Researcher: The target is a bacterial protein with a putative pyridoxamine 5'-phosphate oxidase domain: MSEANPLYLPPTEISRIDIPHEICLYLNGEDLVAKNVALRLSTVDSDGWPHAALLSAGEILVLPDGRIRFIIFPSSGTAANIARDGRSTLTMPLDRGMCEIRMRMRKLGESKAAGVALAIFEGQIQCIHKHLSRYADVECGLTFSLHEPEVVLARWYRQIAVLRNMPSS

The starting design is a 73-residue minibinder: SLRLPGVSEAEARALAEELIEEYVDDPELNDIDLIFFVIDKIMEKNGLIPSTSLIDALYDWVNEVLEEWRAAN

Predicted structure:
């Protein structure tokens, strides 16, 4: 058996297809008022650099069957990156560490139902890793507060309904 | 079937079919957009307060009406 550096823990693959239950509950489209932790979606830009975006529980939905969907402004760099190269990772805190979900994304369509034109993507999960440190715990994620929560939440509820109902083909 | 307090399913269906007939060929509205347009009109007419469960139920029902309309037309 090879020995690991005592201070370094390599990421552990925890699944190839099943999103952890805690994350499924967070991204279930419910109780959006209370869900103020941002998730990072990383994509590949035209120069090959990792590109980061912050998304909320109003913009990401894990369906009951485990599929994961994203609703994104079509004019964003993230949407352009996915159209060019669908490789992406979603990261968030999990159990004192970080969960990393690697996906290949594809566009399902667009909708104006949330009051603005938005693009809908579905991720095909490639693998899921958990990152831990021997000497530190992740205590919280990136949190946010909304400037106009009633306005934003109304849009997010429509976004979740679009994500739930967009046809796969 | 549509089971919402204070909402006549027959009247909601008539409204949905009228709007579908008028807008199904509108190039600015895909089916999702059309379904939500119909949902909005049903909620306006009946004074309904939006919620996740209400919108989900209306979506399923209006989508069925649209599918039936397309099969008949």
């Amino acid at each position: 058996m090879s020995e690991a550096n005592p201070l370094y823990l390599p990421p552990t693959e925890i699944s190839r297809i099943d999103i952890p239950h805690e994350i499924c509950l967070y991204l279930n489209g419910e109780d959006l008022v209370a869900k103020n932790v941002a998730l990072r979606l990383s994509t590949v830009d035209s120069d090959g650099w990792p590109h980061a975006a912050l998304l909320s529980a109003g913009e990401i939905l894990v369906l009951p069957d485990g599929r994961i969907r994203f609703i994104i402004f079509p004019s964003s760099g993230t949407a352009a990156n996915i159209a060019r190269d669908g490789r992406s990772t979603l990261t968030m805190p999990l159990d004192r560490g970080m969960c990393e979900i690697r996906m290949r994304m594809r566009k399902l369509g667009e909708s104006k139902a949330a009051g603005v034109a938005l693009a809908i993507f579905e991720g095909q999960i490639q693998c899921i890793h958990k990152h831990l440190s021997r000497y530190a715990d992740v205590e919280c994620g990136l949190t946010f507060s909304l400037h106009e929560p009633e306005v934003v939440l109304a849009r997010w509820y429509r976004q979740i309904a679009v994500l739930r109902n967009m046809p796969s083909s | 079937s549509l089971r919402l307090p204070g909402v006549s399913e027959a009247e909601a269906r008539a409204l949905a079919e009228e709007l579908i007939e008028e807008y199904v060929d509108d190039p600015e509205l895909n089916d999702i957009d059309l379904i939500f347009f119909v949902i909005d009109k049903i909620m306006e007419k009946n004074g309904l307060i939006p919620s996740t469960s209400l919108i989900d139920a209306l979506y399923d029902w209006v989508n069925e009406v649209l599918e039936e309309w397309r099969a008949a037309n």

Where do they meet?

Modeller: The binder's second and third helices face a target helix carrying Arg158, Ala161, Val162, Arg164 and Asn165. The start of the second helix and the preceding loop meet the target's Glu110 to Ala113, where a strand runs into a loop. Every structure and binding outcome here is a model's prediction, not a measurement.

Researcher: The first round is F36I. What is the consequence for binding?

Modeller: Greatly enhanced binding is predicted, making this the current lead. In the second helix, Ile36 packs against the target's Ala113, Ala161 and Val162, as phenylalanine did. The binder's Ile32, Asp33 and Thr52 gain packing with target Val162, Ser111 and Glu30, respectively. The smaller side chain may let the surfaces settle closer.

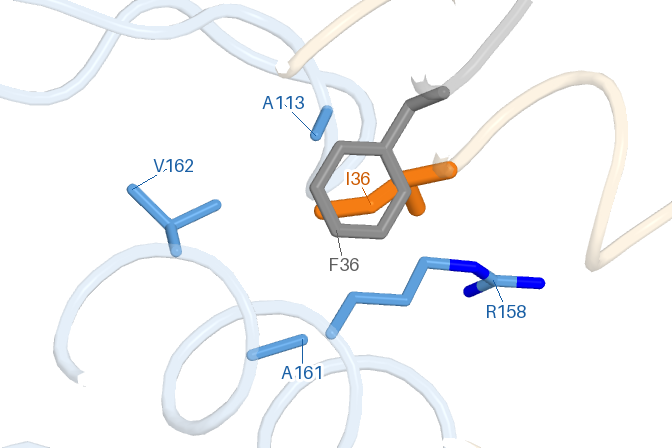
F36I (old side chain gray, new orange) beside target Ala113, Arg158, Ala161 and Val162 (blue). Here and below, any dashes link polar atoms that lie close in one sampled model; the text follows the consensus of the predictions, so the two can differ.

Researcher: In which direction do D33Q and S51N push binding?

Modeller: Sharply downward in the prediction, with no reliable placement on the target. The binder's Asp33 hydrogen-bonded to target Ser111 and the backbone of Lys112 and Ala113, while its loop residue Ser51 only grazed target Tyr157. Longer, uncharged glutamine may fit that network poorly, though the two replacements aren't separated.

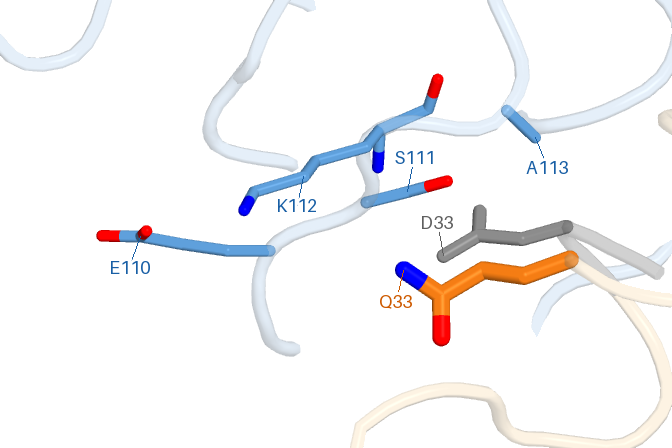
D33Q near target Glu110, Ser111, Lys112 and Ala113.

Researcher: Where does D33S with T52A stand against the current lead?

Modeller: Far behind, as modelled, and without a dependable pose. Serine may be too short to replace Asp33's bonds. Alanine lacks the hydroxyl of Thr52, a third-helix residue that hydrogen-bonded to the backbone of target Gly29 and packed against Gly29 and Glu30. Either loss could matter.

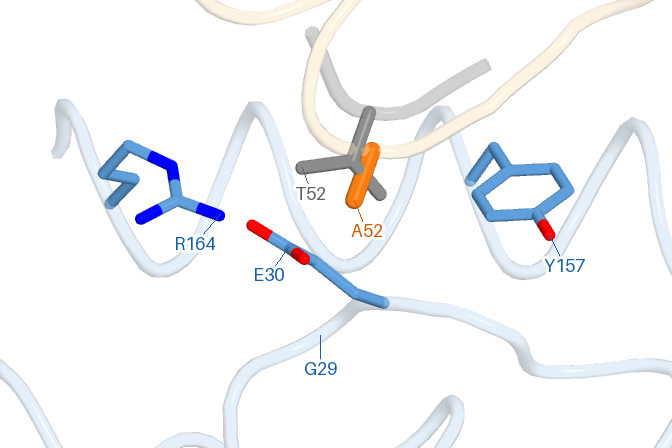
T52A near target Gly29, Glu30, Tyr157 and Arg164.

Researcher: Are I32D and D56I good news or bad?

Modeller: Very bad news for predicted binding, and the binder's position becomes uncertain. Its Ile32 lay against target Val162 and Met166, and its Asp56 against target Arg164. The pair plausibly puts a charge on a greasy patch while removing a polar neighbour of arginine.

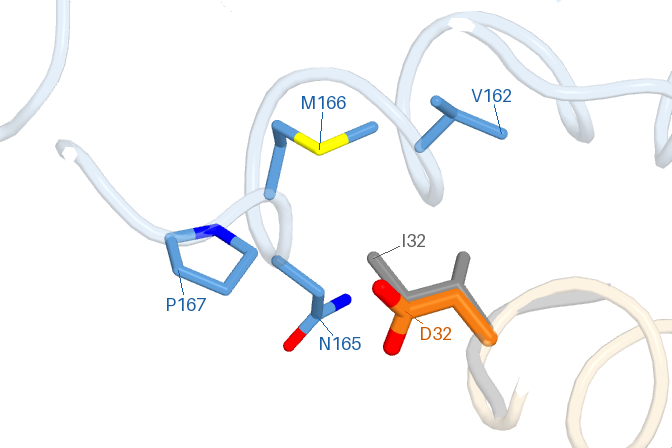
I32D, overlaid on the earlier design's pose, near target Val162, Asn165, Met166 and Pro167.

Researcher: How would you describe the impact of D40I with P50L?

Modeller: Negligible, by the prediction, so the current lead stays. The binder's Ile40 packs against target Arg158, where aspartate formed a salt bridge. Loop residue Leu50 rests on target Ala154 and Tyr157, whereas proline just brushed Tyr157. Binder Thr52 trades packing on Glu30 for Tyr157 and Ile160. Extra nonpolar contact may offset the lost charge pair.

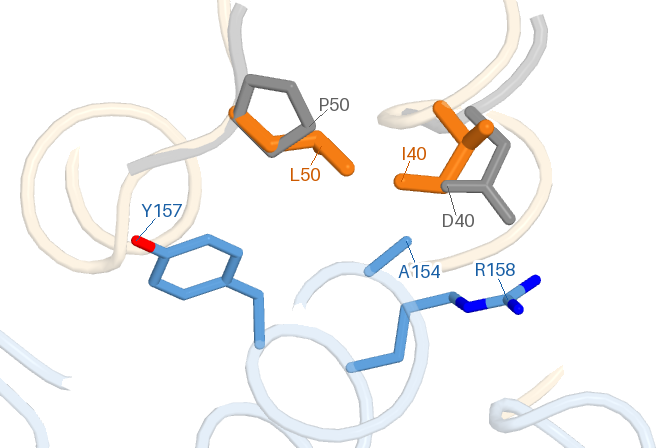
P50L and D40I near target Ala154, Tyr157 and Arg158.

Researcher: What do K41P and T52S do to binding?

Modeller: They reduce predicted binding. Neither lysine nor proline at binder position 41 makes lasting target contact, but proline could distort the second helix. The binder's Ser52 still touches target Glu30 and gains a hydrogen bond to Arg164, but loses threonine's hold on Gly29. Either replacement could be responsible.

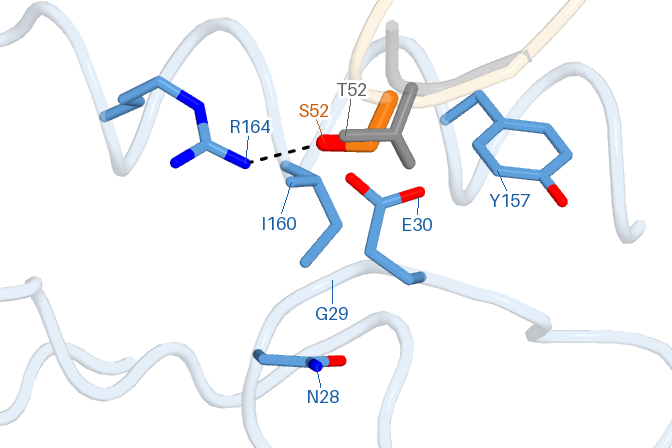
T52S near target Gly29, Glu30, Tyr157 and Arg164.

Researcher: Which way does binding move with I32D and D33A?

Modeller: Steeply downward, the model predicts, and it finds no convincing arrangement. Aspartate again replaces the binder's nonpolar contact with target Val162 and Met166, while alanine has no side-chain group to bond with target Ser111 through Ala113. Two adjacent footholds probably go together.

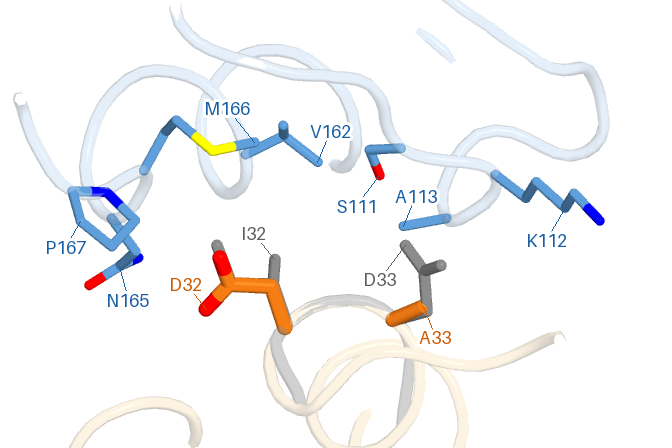
D33A and I32D, overlaid on the earlier design's pose, near target Ser111, Lys112, Ala113, Val162 and Met166.

Researcher: How does D33E with I55Q compare with the current lead?

Modeller: It falls far behind in predicted binding, with no trustworthy pose. Glutamate keeps Asp33's charge, but its extra carbon may overshoot the bonding partners. Polar glutamine also replaces the binder's Ile55, which packed on target Tyr157 from the third helix, so length alone can't be blamed.

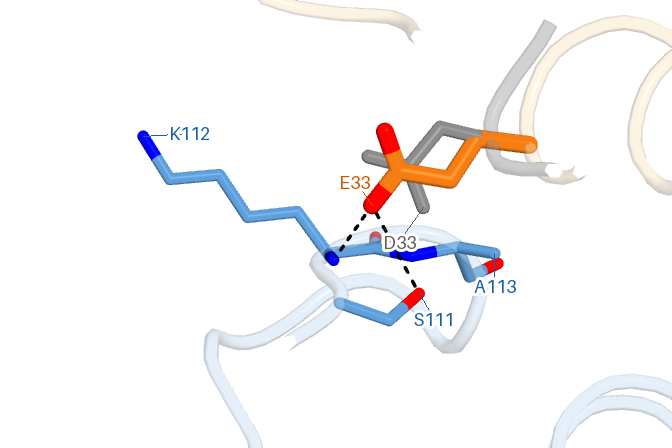
D33E near target Ser111, Lys112 and Ala113.

Researcher: What is the news on D33M with T52V?

Modeller: Very bad: predicted binding drops steeply and the docking is unreliable. Methionine can't reproduce Asp33's hydrogen bonds, and valine keeps Thr52's shape without its hydroxyl. Five different replacements of the binder's Asp33 now accompany large losses, suggesting it is an anchor, although each comes with a second change.

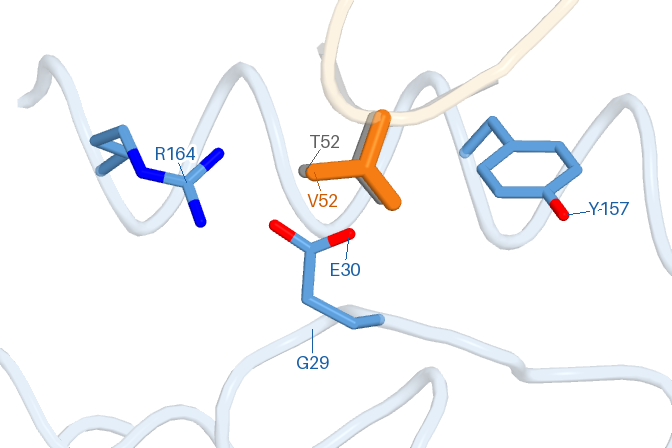
T52V, overlaid on the earlier design's pose, near target Gly29, Glu30, Tyr157 and Arg164.

Researcher: What impact do I32V and D56T have?

Modeller: A positive one in the prediction, and both carry forward into the current lead. The binder's Val32 keeps target Val162 and exchanges Met166 for Asn165. Its Thr56 hydrogen-bonds to target Arg164, where aspartate only packed in the previous lead. A compact nonpolar group and a hydroxyl seem to suit these spots, but the credit can't be divided.

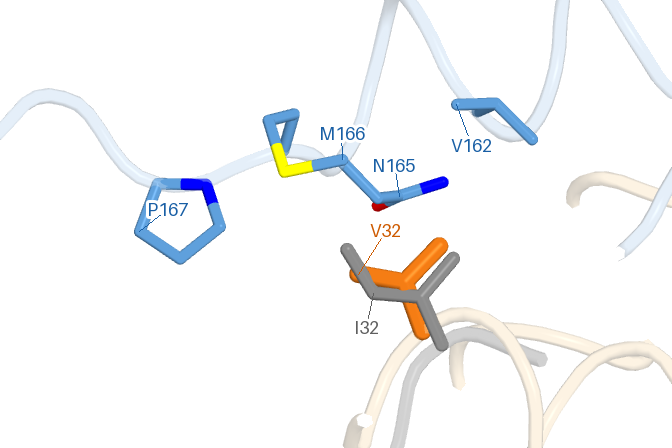
I32V near target Val162, Asn165, Met166 and Pro167.

Researcher: Summarise the consequence of E28Q with D40S.

Modeller: Reduced binding is expected. In the binder's loop, Gln28 hydrogen-bonds to target Lys112 in place of a salt bridge. Ser40 hardly reaches target Arg158, giving up another, although binder Ile36 gains contact with that arginine. Losing both charge pairs may explain the decline.

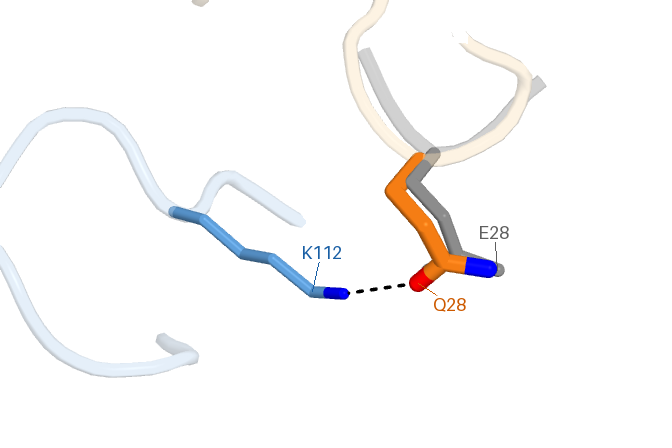
E28Q beside target Lys112.

Researcher: In which direction do I55Y and Y59F take binding?

Modeller: Upward, as computed, and this becomes the current lead. The binder's Tyr55 spans target Tyr157, Arg158 and Ala161, where isoleucine reached only Tyr157. Phe59 rests on target Asn165, as tyrosine did. Binder Ile36 also gains packing on Arg158, and Pro50 on Tyr157. The broad ring at 55 is the likelier contributor, though it isn't tested alone.

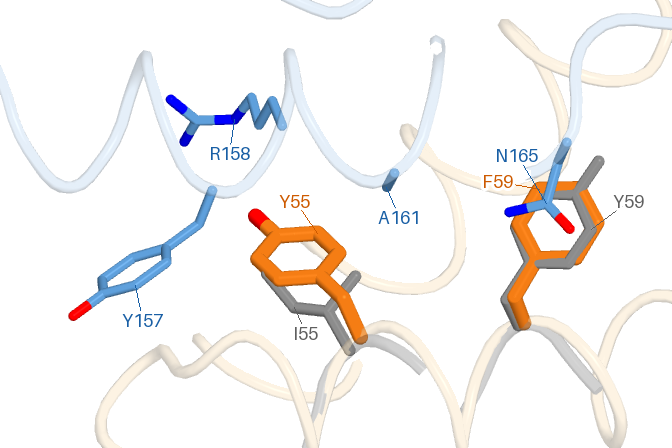
I55Y and Y59F near target Tyr157, Arg158, Ala161 and Asn165.

Researcher: Where does I36L stand against the current lead?

Modeller: Behind it in predicted binding. The binder's Leu36 retains target Ala113, Ala161 and Val162 but loses Arg158. All three residues tried here are hydrophobic, so shape probably decides: isoleucine, branching nearer the backbone, appears to fit better than leucine or phenylalanine.

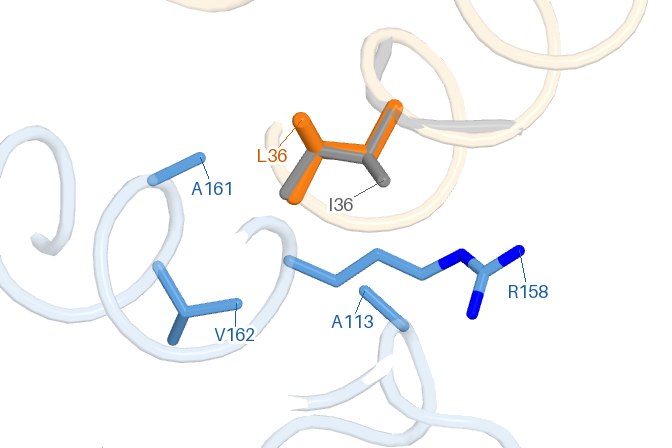
I36L near target Ala113, Arg158, Ala161 and Val162.

Researcher: Is S53N good news or bad?

Modeller: Neither, the prediction says, and it isn't kept. Serine and asparagine at this third-helix position both just skim target Glu30. The binder's Thr52 loses its packing on Glu30 at no evident cost, suggesting that contact is secondary.

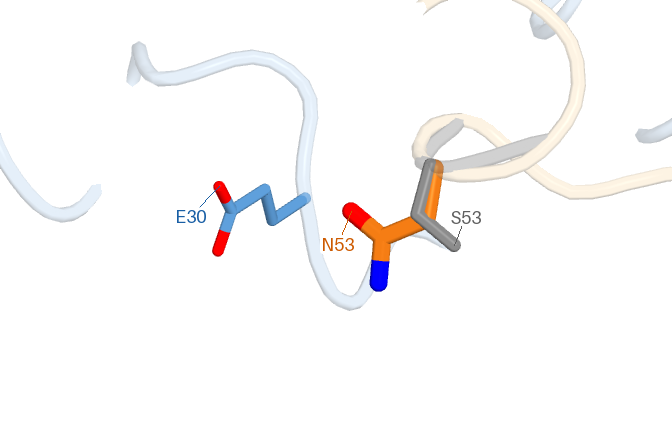
S53N beside target Glu30.

Researcher: How would you describe the impact of N30S with F59Y?

Modeller: Most likely negligible for predicted binding, leaving the current lead in place. The binder's Ser30 loses asparagine's hydrogen bond to the backbone of target Glu110, while Tyr59 packs on target Asn165 like phenylalanine. Unless the effects cancel, neither that bond nor the ring's hydroxyl matters much.

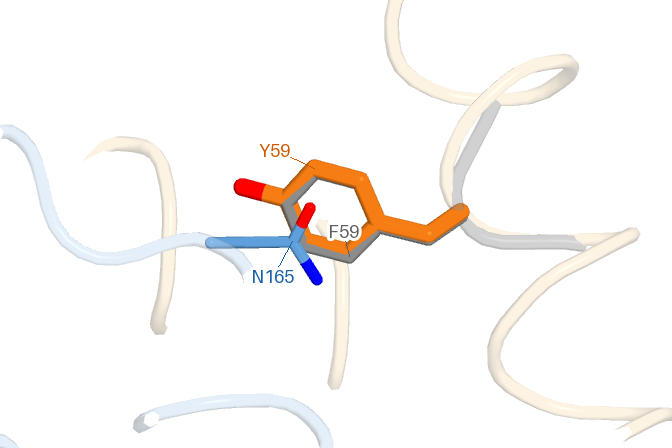
F59Y beside target Asn165.

Researcher: What is the consequence of E28K?

Modeller: Essentially unaltered binding is predicted, so it isn't adopted. The binder's Lys28 scarcely meets target Lys112, and the salt bridge is gone. That bridge looks dispensable, perhaps because it is exposed to water. By inference, D40S is the likelier cause of the decline with E28Q and D40S.

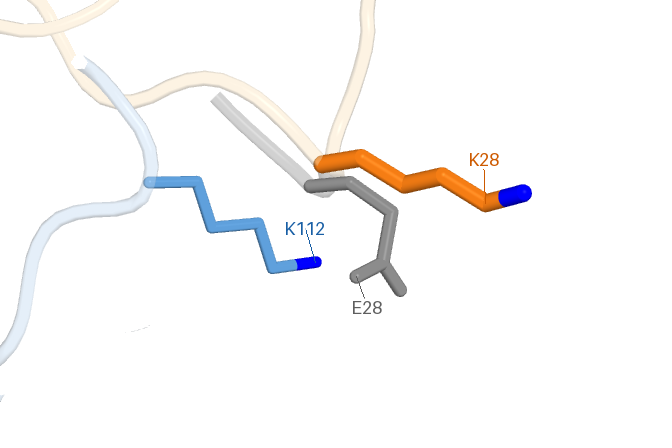
E28K beside target Lys112.

Researcher: Which design is best overall?

Modeller: The one carrying I32V, F36I, I55Y, D56T and Y59F. Its predicted binding is far better than the starting design's, and its interface is modelled with confidence. The sequence is: SLRLPGVSEAEARALAEELIEEYVDDPELNDVDLIIFVIDKIMEKNGLIPSTSLYTALFDWVNEVLEEWRAAN

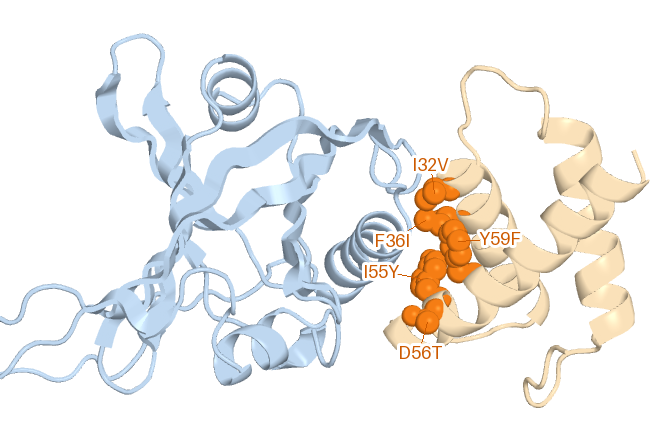
The final complex, target pale blue and binder pale orange, with side chains that differ from the start as orange spheres.

Researcher: What does this target want from a binder?

Modeller: The predictions favor a closely fitted nonpolar centre. That means isoleucine at binder position 36 against target Ala113, Arg158, Ala161 and Val162, a small hydrophobic residue at 32 against Val162, and probably tyrosine at 55 across Tyr157, Arg158 and Ala161. Either ring tried at 59 seems to suit Asn165.

Around that centre, they favor binder Asp33 bonding to target Ser111 and the adjoining backbone, Thr52 bonding to Gly29, and Asp40 pairing with Arg158, although nonpolar packing may substitute there. Binder Thr56 accompanies a gain, but its bond to Arg164 is not a steady feature of the final model. Binder positions 28, 30 and 53 appear tolerant.

They argue against leucine or phenylalanine at 36 and, on evidence from paired replacements only, against changing Asp33 or Thr52, placing a negative charge at 32, shrinking Asp40 to serine, or putting proline inside the second helix.